Q: The most distinctive feature of this site is a helix glutamate that several binder loops reach at once. The target is a general stress protein from Bacteroidota, possibly one domain of it, and the binder is a nanobody. Which glutamate is it, given these sequences?

Target: MFHIMKTSEDLQAALDASQEKPIVIFKHSATCPFSAAAQIEVAHAKHDLDVYGIVLQYTPDLKMEIAEKLDVEHQSPQAITVYKGKAVNHYWRGDIQERTLKNEVKELTEA

Starting nanobody: QVQLQESGGGLVQPGGSLRLSCAASGTSYSIYSMGWYRQAPGKERELVASIRLYRPIEYAESVEGRFTISRDNVKNTLYLQMNSLKPEDTAMYYCRDYITESWGQGTQVTVSS

Predicted structure:
């Protein structure tokens, strides 16, 4: 399932959802080729995962709030696995892969 | 892309000790679920020990009490302390990152008189 985040309240809802099960925050650029490749991977992953996405051009304040609240340096594109309100891991460009994201969520869920 | 590099293998006499290391590089991603495997000639690769987040450490029955797996989160490095080594411990030892399903190239351990 894919959720678009636009506000701080949307981010808080994602962090709250992460208390129940791992989620993925996905930050991408509308104009960057690396974001396009990452979007394909995430589009496949969202069938099995809860993904909360932002488009960096439209939400500049939210990208910094994510970095501060999760203590993860901002990167573009970036996927962050979040569980119990904390970043478990983060991936950049070619490291954003459907298999990797699914495996990490499974690892955390089955723990 | 994560790269895993094992080291610390070698030739040792029965009863001796070795410490294997697996250094991870090539990404800033955290590597927290890892394991050691070994493969002797003519045999399938088998689990030796694993360390996974939120789970008890697991050991193969044949190594329990003799081997200790550990991780340094700051150095992003996995270790295997191998004590009381036996000839049947002779194998190529591999580390694995379970999240990316990556393998290292292996390090040879030979236990012989």
């Amino acid at each position: 399932m894919f959720h678009i985040m636009k506000t701080s309240e949307d981010l808080q809802a994602a962090l709250d959802a992460s208390q129940e099960k791992p989620i993925v925050i996905f930050k991408h650029s509308a104009t960057c080729p690396f974001s396009a490749a990452a979007q394909i991977e995430v589009a496949h992953a969202k069938h099995d995962l809860d993904v909360y996405g932002i488009v960096l051009q439209y939400t500049p304040d939210l990208k910094m709030e994510i970095a501060e609240k999760l203590d993860v340096e901002h990167q573009s594109p970036q996927a962050i696995t979040v569980y119990k309100g904390k970043a478990v891991n983060h991936y950049w460009r070619g490291d954003i892969q459907e298999r990797t994201l699914k495996n990490e969520v499974k690892e955390l869920t089955e723990a | 892309q994560v790269q895993l590099q094992e080291s610390g293998g070698g030739l040792v006499q029965p009863g001796g000790s070795l410490r294997l290391s697996c250094a991870a590089s090539g990404t800033s991603y955290s590597i927290y679920s890892m394991g050691w495997y070994r493969q002797a000639p003519g045999k399938e690769r088998e689990l030796v020990a694993s360390i996974r987040l939120y789970r008890p450490i697991e050991y193969a029955e044949s190594v329990e009490g003799r081997f200790t797996i550990s991780r340094d989160n700051v150095k992003n490095t996995l270790y295997l302390q191998m004590n009381s080594l036996k000839p049947e411990d002779t194998a190529m030892y591999y580390c694995r990152d379970y999240i990316t399903e990556s393998w290292g190239q292996g390090t040879q351990v030979t236990v012989s008189s």

A: It is the target's E107. In the starting model, the binder's S33 hydrogen-bonds to it, R52 and R55 form salt bridges with it, and I99 packs against it. Nearby, the binder's E101 pairs with the target's R99, while Y29, S30 and Y32 lie along the strand from V88 to Y91. Numbering is sequential along each chain, not an antibody scheme. Nothing here is measured at the bench: the structures are computed, and each effect is judged by how a structure prediction model scores the interface.

Q: Take a first mutant with Y32N in CDR1, Y54V in CDR2 and Y98F in CDR3. How does it compare with the start?

A: It scores above the start and becomes the current lead, carrying N32, V54 and F98. Y32 packed on the target's V88 and E104 and hydrogen-bonded to E104; N32 only grazes V88 and N89. Y54 lay against Y83, L108 and A111, whereas V54 keeps L108 alone. F98 stays at the edge, near N103 and E107. Meanwhile the binder's L53 gains packing on E107 and L108 plus a backbone hydrogen bond to E107, as R55 lets go of E107. Smaller side chains may let CDR2 settle closer, but the three replacements arrive together, so none earns the credit alone.

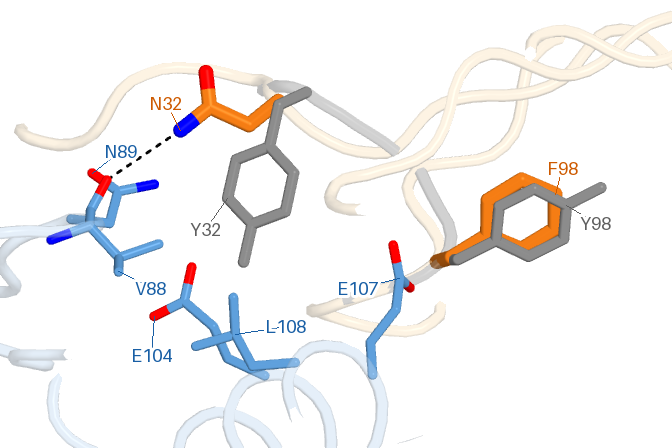
Close-up of Y32N and Y98F, with the old side chains gray, the new ones orange and the target's V88, N89, E104, E107 and L108 blue. Here and below, any dashes link polar atoms that lie close in one sampled model; the description keeps to bonds found in a majority of the models.

Q: On that lead, what does R52L do in CDR2, where the arginine pairs with the target's E107?

A: The predicted effect is strongly negative, so R52 stays. Leucine is similar in length but has no charge to offer E107, which probably explains much of the loss. The model no longer places the binder with confidence, so there are no new contacts to read. As a lone replacement, this is direct evidence for the arginine.

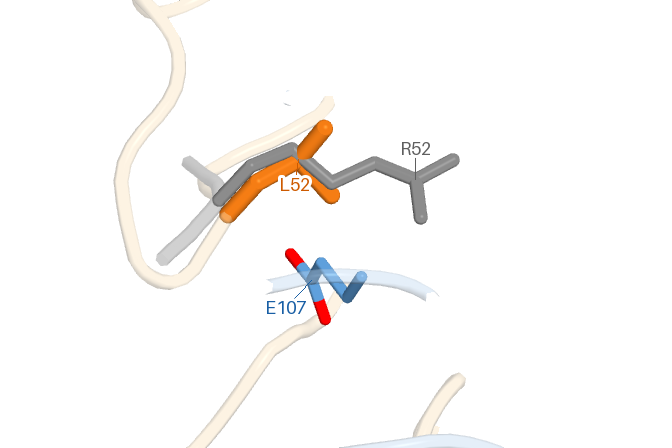
Close-up of R52L, with the target's E107 drawn.

Q: And a mutant pairing I31L in CDR1 with T100V in CDR3?

A: This one outperforms the lead in silico, and L31 and V100 are carried forward. The contacts don't say why. Position 31 has no steady contact with the target before or after. The binder's T100 lightly touched the target's R99 and T100; V100 keeps only the light touch on the target's T100. Elsewhere, the binder's Y29 moves its packing from N89 to D95. The gain belongs to the pair, since neither replacement is tested alone.

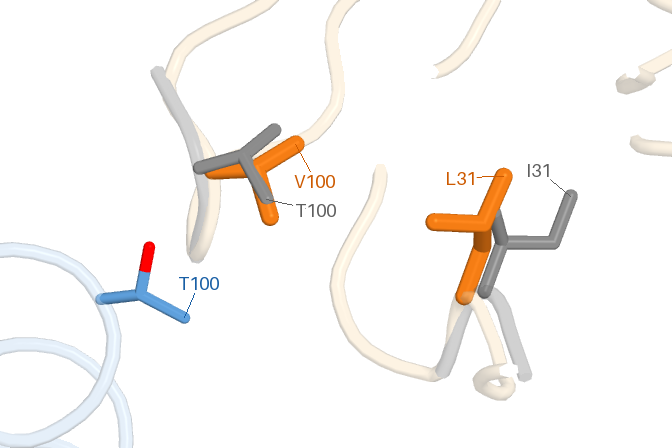
Close-up of T100V and I31L, with the target's T100 drawn.

Q: Next, R52A and R55A in CDR2 with I99V in CDR3. In the current lead, R52 pairs with the target's E107 and R55 with E110, while I99 packs on T100, N103, E104 and E107 and makes a backbone hydrogen bond to N103. What happens?

A: A large predicted loss, with no reliable placement of the binder, so the lead is unchanged. Two alanines remove both positive charges facing the target's acidic helix, a likely contributor given what R52L does alone. The shares of R55A and the slightly smaller V99 can't be separated out.

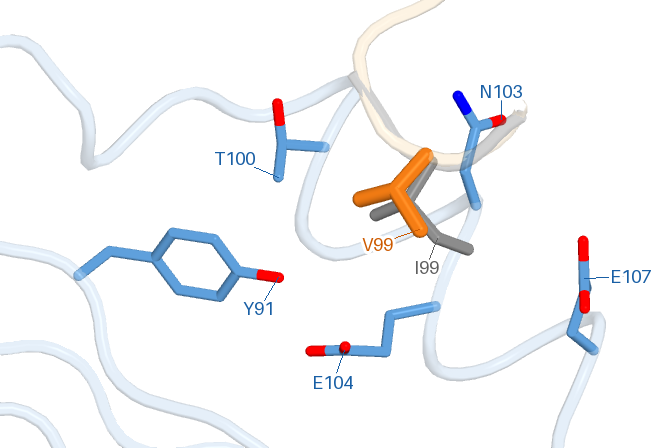
Close-up of I99V, the variant laid onto the earlier design's pose, with the target's Y91, T100, N103, E104 and E107 drawn.

Q: What about S30G in CDR1 with L53Q in CDR2? S30 makes a backbone hydrogen bond to the target's N89; L53 makes one to E107 and packs on E107 and L108.

A: The mutant scores below the current lead, which stays as it is. Yet every one of those contacts survives, so the contact list doesn't explain the drop. Glutamine is more polar than leucine and may suit the greasy L108 less well, but G30 could equally be involved.

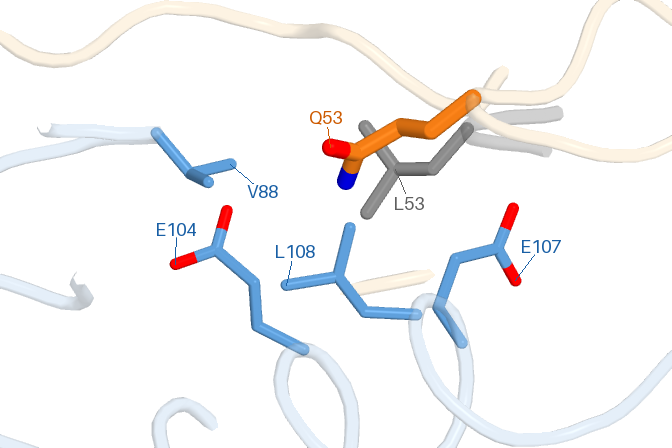
Close-up of L53Q, with the target's V88, E104, E107 and L108 drawn.

Q: Suppose S30R is combined with R52N and V54I, the last of these at the position that packs on the target's L108?

A: It falls far below the lead in predicted score, and nothing is carried forward. R30 gains contacts: its side chain hydrogen-bonds to the backbone of A87 and V88 and packs on N89. I54 still packs on L108. However, N52 only grazes E107, and L53 loses its contacts with E107 and L108. Swapping a charged arginine for a neutral asparagine plausibly hurts most, though the trio doesn't prove it.

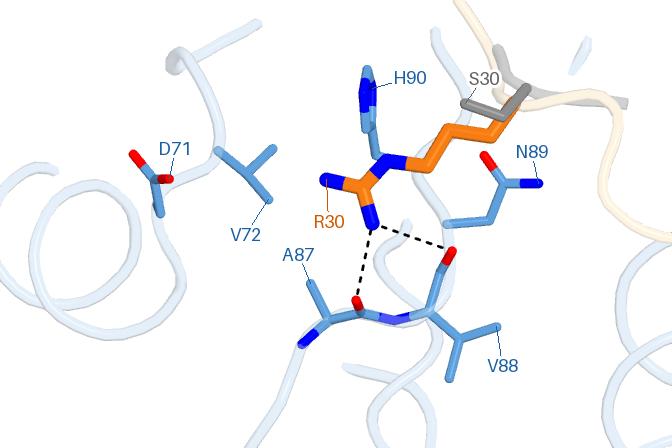
Close-up of S30R, with the target's D71, V72, A87, V88, N89 and H90 drawn.

Q: How does V54F with I99P fare, one replacement facing L108 and the other in the CDR3 stretch beside N103?

A: Far worse than the lead by prediction, and the modelled placement is too uncertain to give contacts. Proline restricts the backbone, which may disturb a loop that relies on a backbone hydrogen bond to the target's N103. F54 is also much bulkier than valine, so the blame remains shared.

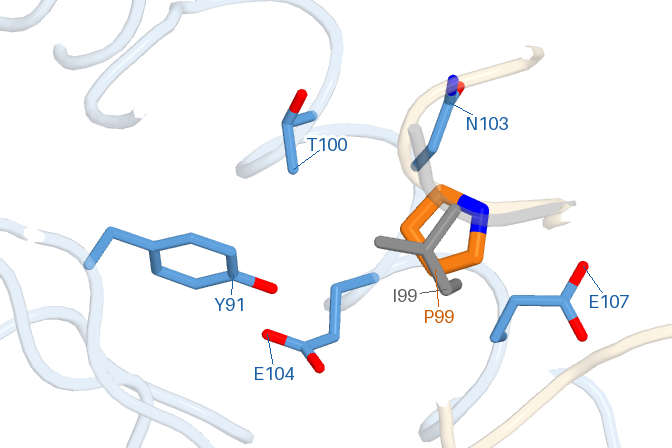
Close-up of I99P, with the target's Y91, T100, N103, E104 and E107 drawn.

Q: Then S33Y, L53W and V54H together? S33 hydrogen-bonds to the target's E107, and the other two line the E107 and L108 surface.

A: This mutant underperforms badly in silico, again without a dependable pose, and the lead holds. All three side chains grow, and the simplest inference is that this close-fitting patch lacks room for them. Which one matters most is unknown.

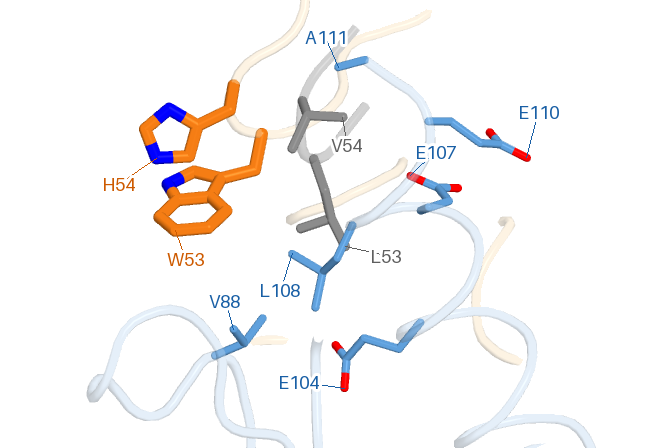
Close-up of L53W and V54H, the variant laid onto the earlier design's pose, with the target's V88, E104, E107, L108, E110 and A111 drawn.

Q: What does G26D do, at the start of CDR1 where the glycine has no steady contact with the target?

A: The predicted effect is positive, and D26 joins the lead. The aspartate makes no steady target contact either. What changes is nearby: the binder's S28 gains a backbone hydrogen bond to the target's H90. D26 may act indirectly through the loop, but the contacts don't show how.

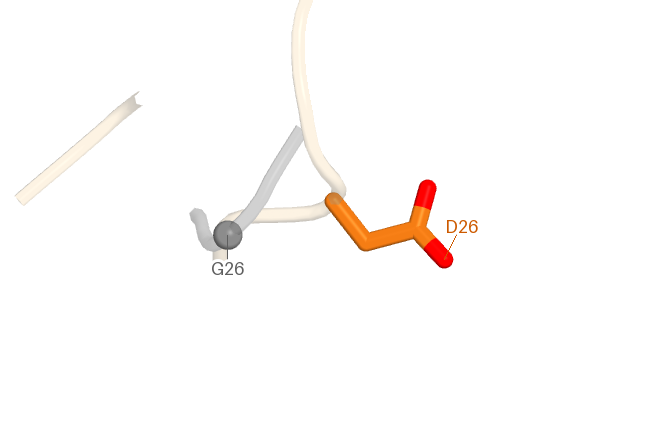
Close-up of G26D; no target residue is close enough to be drawn.

Q: With D26 in place, what does S30I do on its own?

A: It brings a predicted loss, so S30 remains. I30 keeps the backbone hydrogen bond to the target's N89, but S28 loses its bond to H90. A bulkier, greasy side chain may unsettle this part of CDR1 even though position 30 itself still holds on.

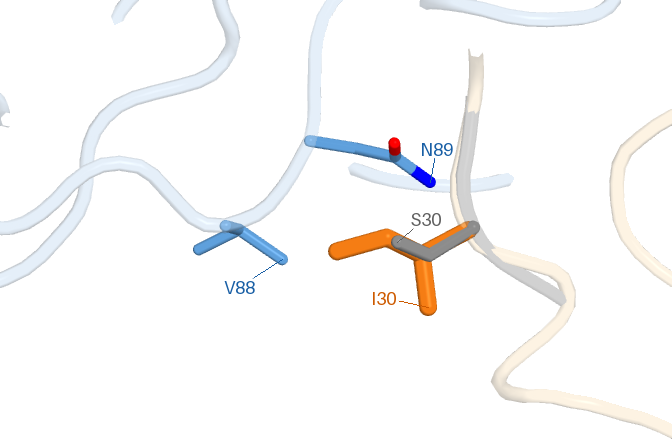
Close-up of S30I, with the target's V88 and N89 drawn.

Q: And V100L, a modest enlargement in CDR3 near the target's T100?

A: It scores below the current lead, so V100 is kept. L100 lightly reaches the target's Y91 as well as T100, while the binder's Y29 shifts its packing from D95 back to N89. The extra size seems to bring little useful contact, and it may cost some fit.

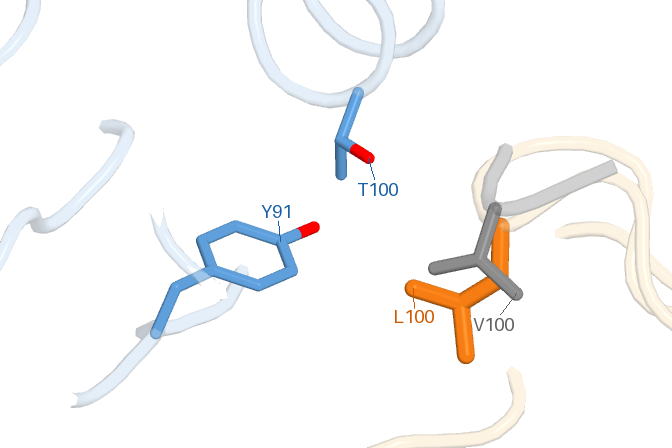
Close-up of V100L, with the target's Y91 and T100 drawn.

Q: Consider N32F with S33P in CDR1. N32's side chain hydrogen-bonds to the backbone of the target's V88, and S33 hydrogen-bonds to E107.

A: The mutant lands far below the lead, and its modelled pose shifts. F32 has no steady target contact, P33 packs on E107 without the hydrogen bond, and S28 loses its bond to H90. Neither new side chain can hydrogen-bond, which fits the loss of both polar links, but the two effects are not separated.

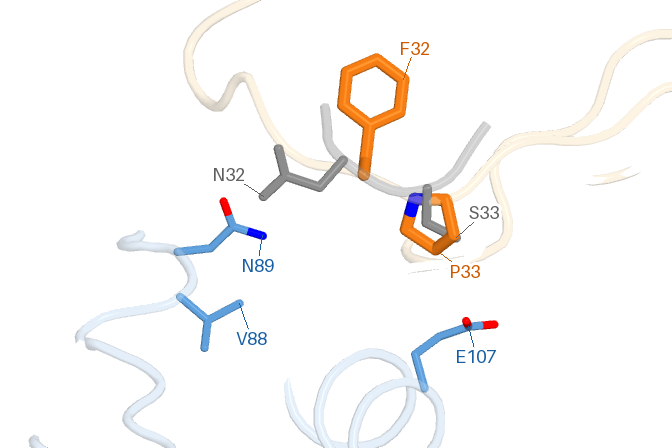
Close-up of N32F and S33P, with the target's V88, N89 and E107 drawn.

Q: Does a smaller polar residue serve at that position, in a mutant with N32S, E58K in CDR2 and V100T in CDR3?

A: Not in this company: the predicted loss is large, and the lead is unchanged. S32 only grazes the target's N89 and E104, without the bond to V88. K58, like E58, has no steady target contact, and T100 still lightly touches the target's T100. V54 also stops packing on L108, and I99 on N103. Serine's shorter side chain may not reach as asparagine does, but three replacements share the result.

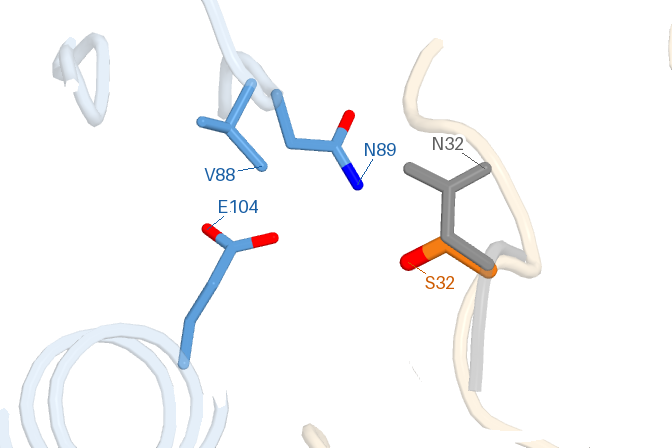
Close-up of N32S, with the target's V88, N89 and E104 drawn.

Q: What of E101Y alone? In CDR3, E101 forms a salt bridge with the target's R99, packs on it and hydrogen-bonds to N103.

A: It scores far below the lead. Y101 still packs on R99, adds packing on N103 and keeps the hydrogen bond there, so touching the target is not the problem. The negative charge opposite R99 is gone, the likeliest reason for the drop. S28's bond to H90 disappears too.

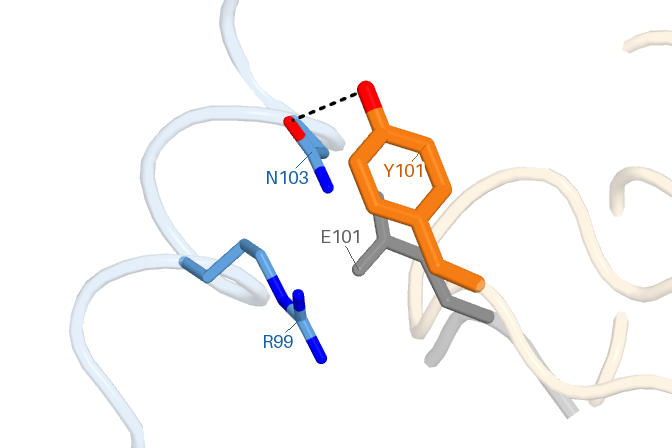
Close-up of E101Y, with the target's R99 and N103 drawn.

Q: Now S30R by itself, without the partners it had earlier?

A: The predicted effect is negative, though not as severe as in the earlier trio. R30 keeps the backbone bond to the target's N89, packs on that residue and hydrogen-bonds through its side chain to the backbone of A87. The binder's Q1 also gains a backbone bond to D95, while Y29 moves from D95 to N89. More contacts, then, but a lower score; the contacts alone don't explain it.

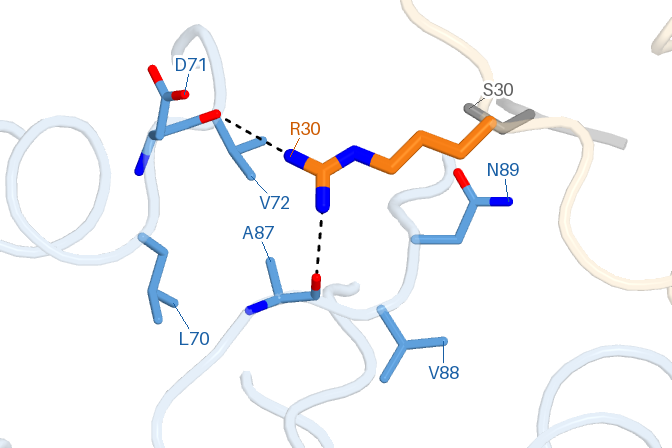
Close-up of S30R, with the target's L70, D71, V72, A87, V88 and N89 drawn.

Q: How about S30V, S33E and V54M together, which puts an acid where S33 meets the target's E107?

A: A steep predicted loss follows, with no trustworthy pose, and the lead stands. E33 would bring a negative charge towards the negative E107, and that repulsion is a reasonable suspect. V30 and M54 change too, so it remains a suspicion.

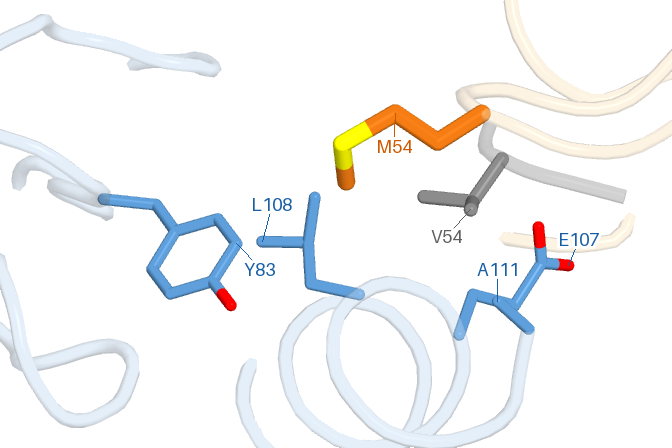
Close-up of V54M, the variant laid onto the earlier design's pose, with the target's Y83, E107, L108 and A111 drawn.

Q: And V54K with R55M, which moves the positive charge one place along CDR2?

A: That mutant also scores far below the lead. K54 still packs on the target's L108 and adds a side-chain hydrogen bond to its backbone. R55 lightly touched E110 and A111; M55 touches only A111. Losing a positive charge near E110 may matter, but the pair doesn't show which replacement is responsible.

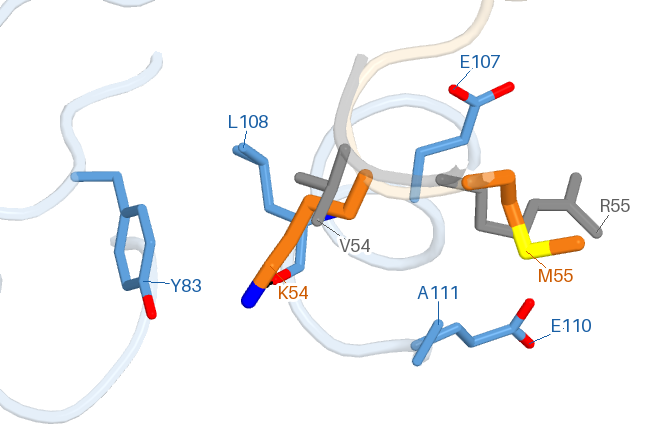
Close-up of V54K and R55M, with the target's Y83, E107, L108, E110 and A111 drawn.

Q: Which design stands as the overall best, and how does it differ from the start?

A: It is the lead carrying G26D, I31L, Y32N, Y54V, Y98F and T100V, and it scores far above the start, with a confidently modelled interface.

Best design: QVQLQESGGGLVQPGGSLRLSCAASDTSYSLNSMGWYRQAPGKERELVASIRLVRPIEYAESVEGRFTISRDNVKNTLYLQMNSLKPEDTAMYYCRDFIVESWGQGTQVTVSS

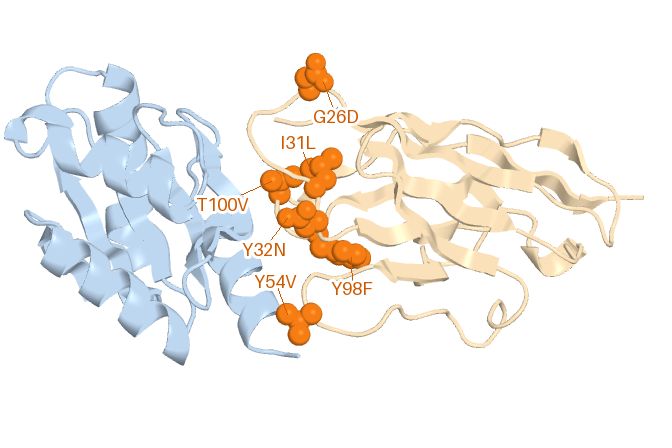
The whole final complex, with the target pale blue, the binder pale orange and the side chains that differ from the start shown as orange spheres.

Q: So what does this target want from a binder?

A: The predictions favor matching its charges first. R52 should stay positive for the target's E107, and E101 negative for R99; single replacements at each cost heavily. S33 appears to suit E107 as a small hydrogen-bonding residue, since proline, tyrosine and glutamate all appear in mutants with large losses, though never alone.

Around L108, the predictions favor L53 and a compact, greasy V54. Larger or polar side chains there appear only in losing combinations, so that lesson is tentative. I99 looks worth keeping beside N103 and E107, with the same caution. Along the strand, N32 offers a side-chain bond to the backbone of V88, and S30 is best left small: isoleucine and arginine each lower the score alone, and glycine doesn't help in its pair. V100 is favored over leucine, and D26 helps without touching the target.

What to avoid is neutralizing the charged pairs, crowding the E107 and L108 patch, or assuming that more contacts mean stronger predicted binding. R30 adds contacts and still scores lower.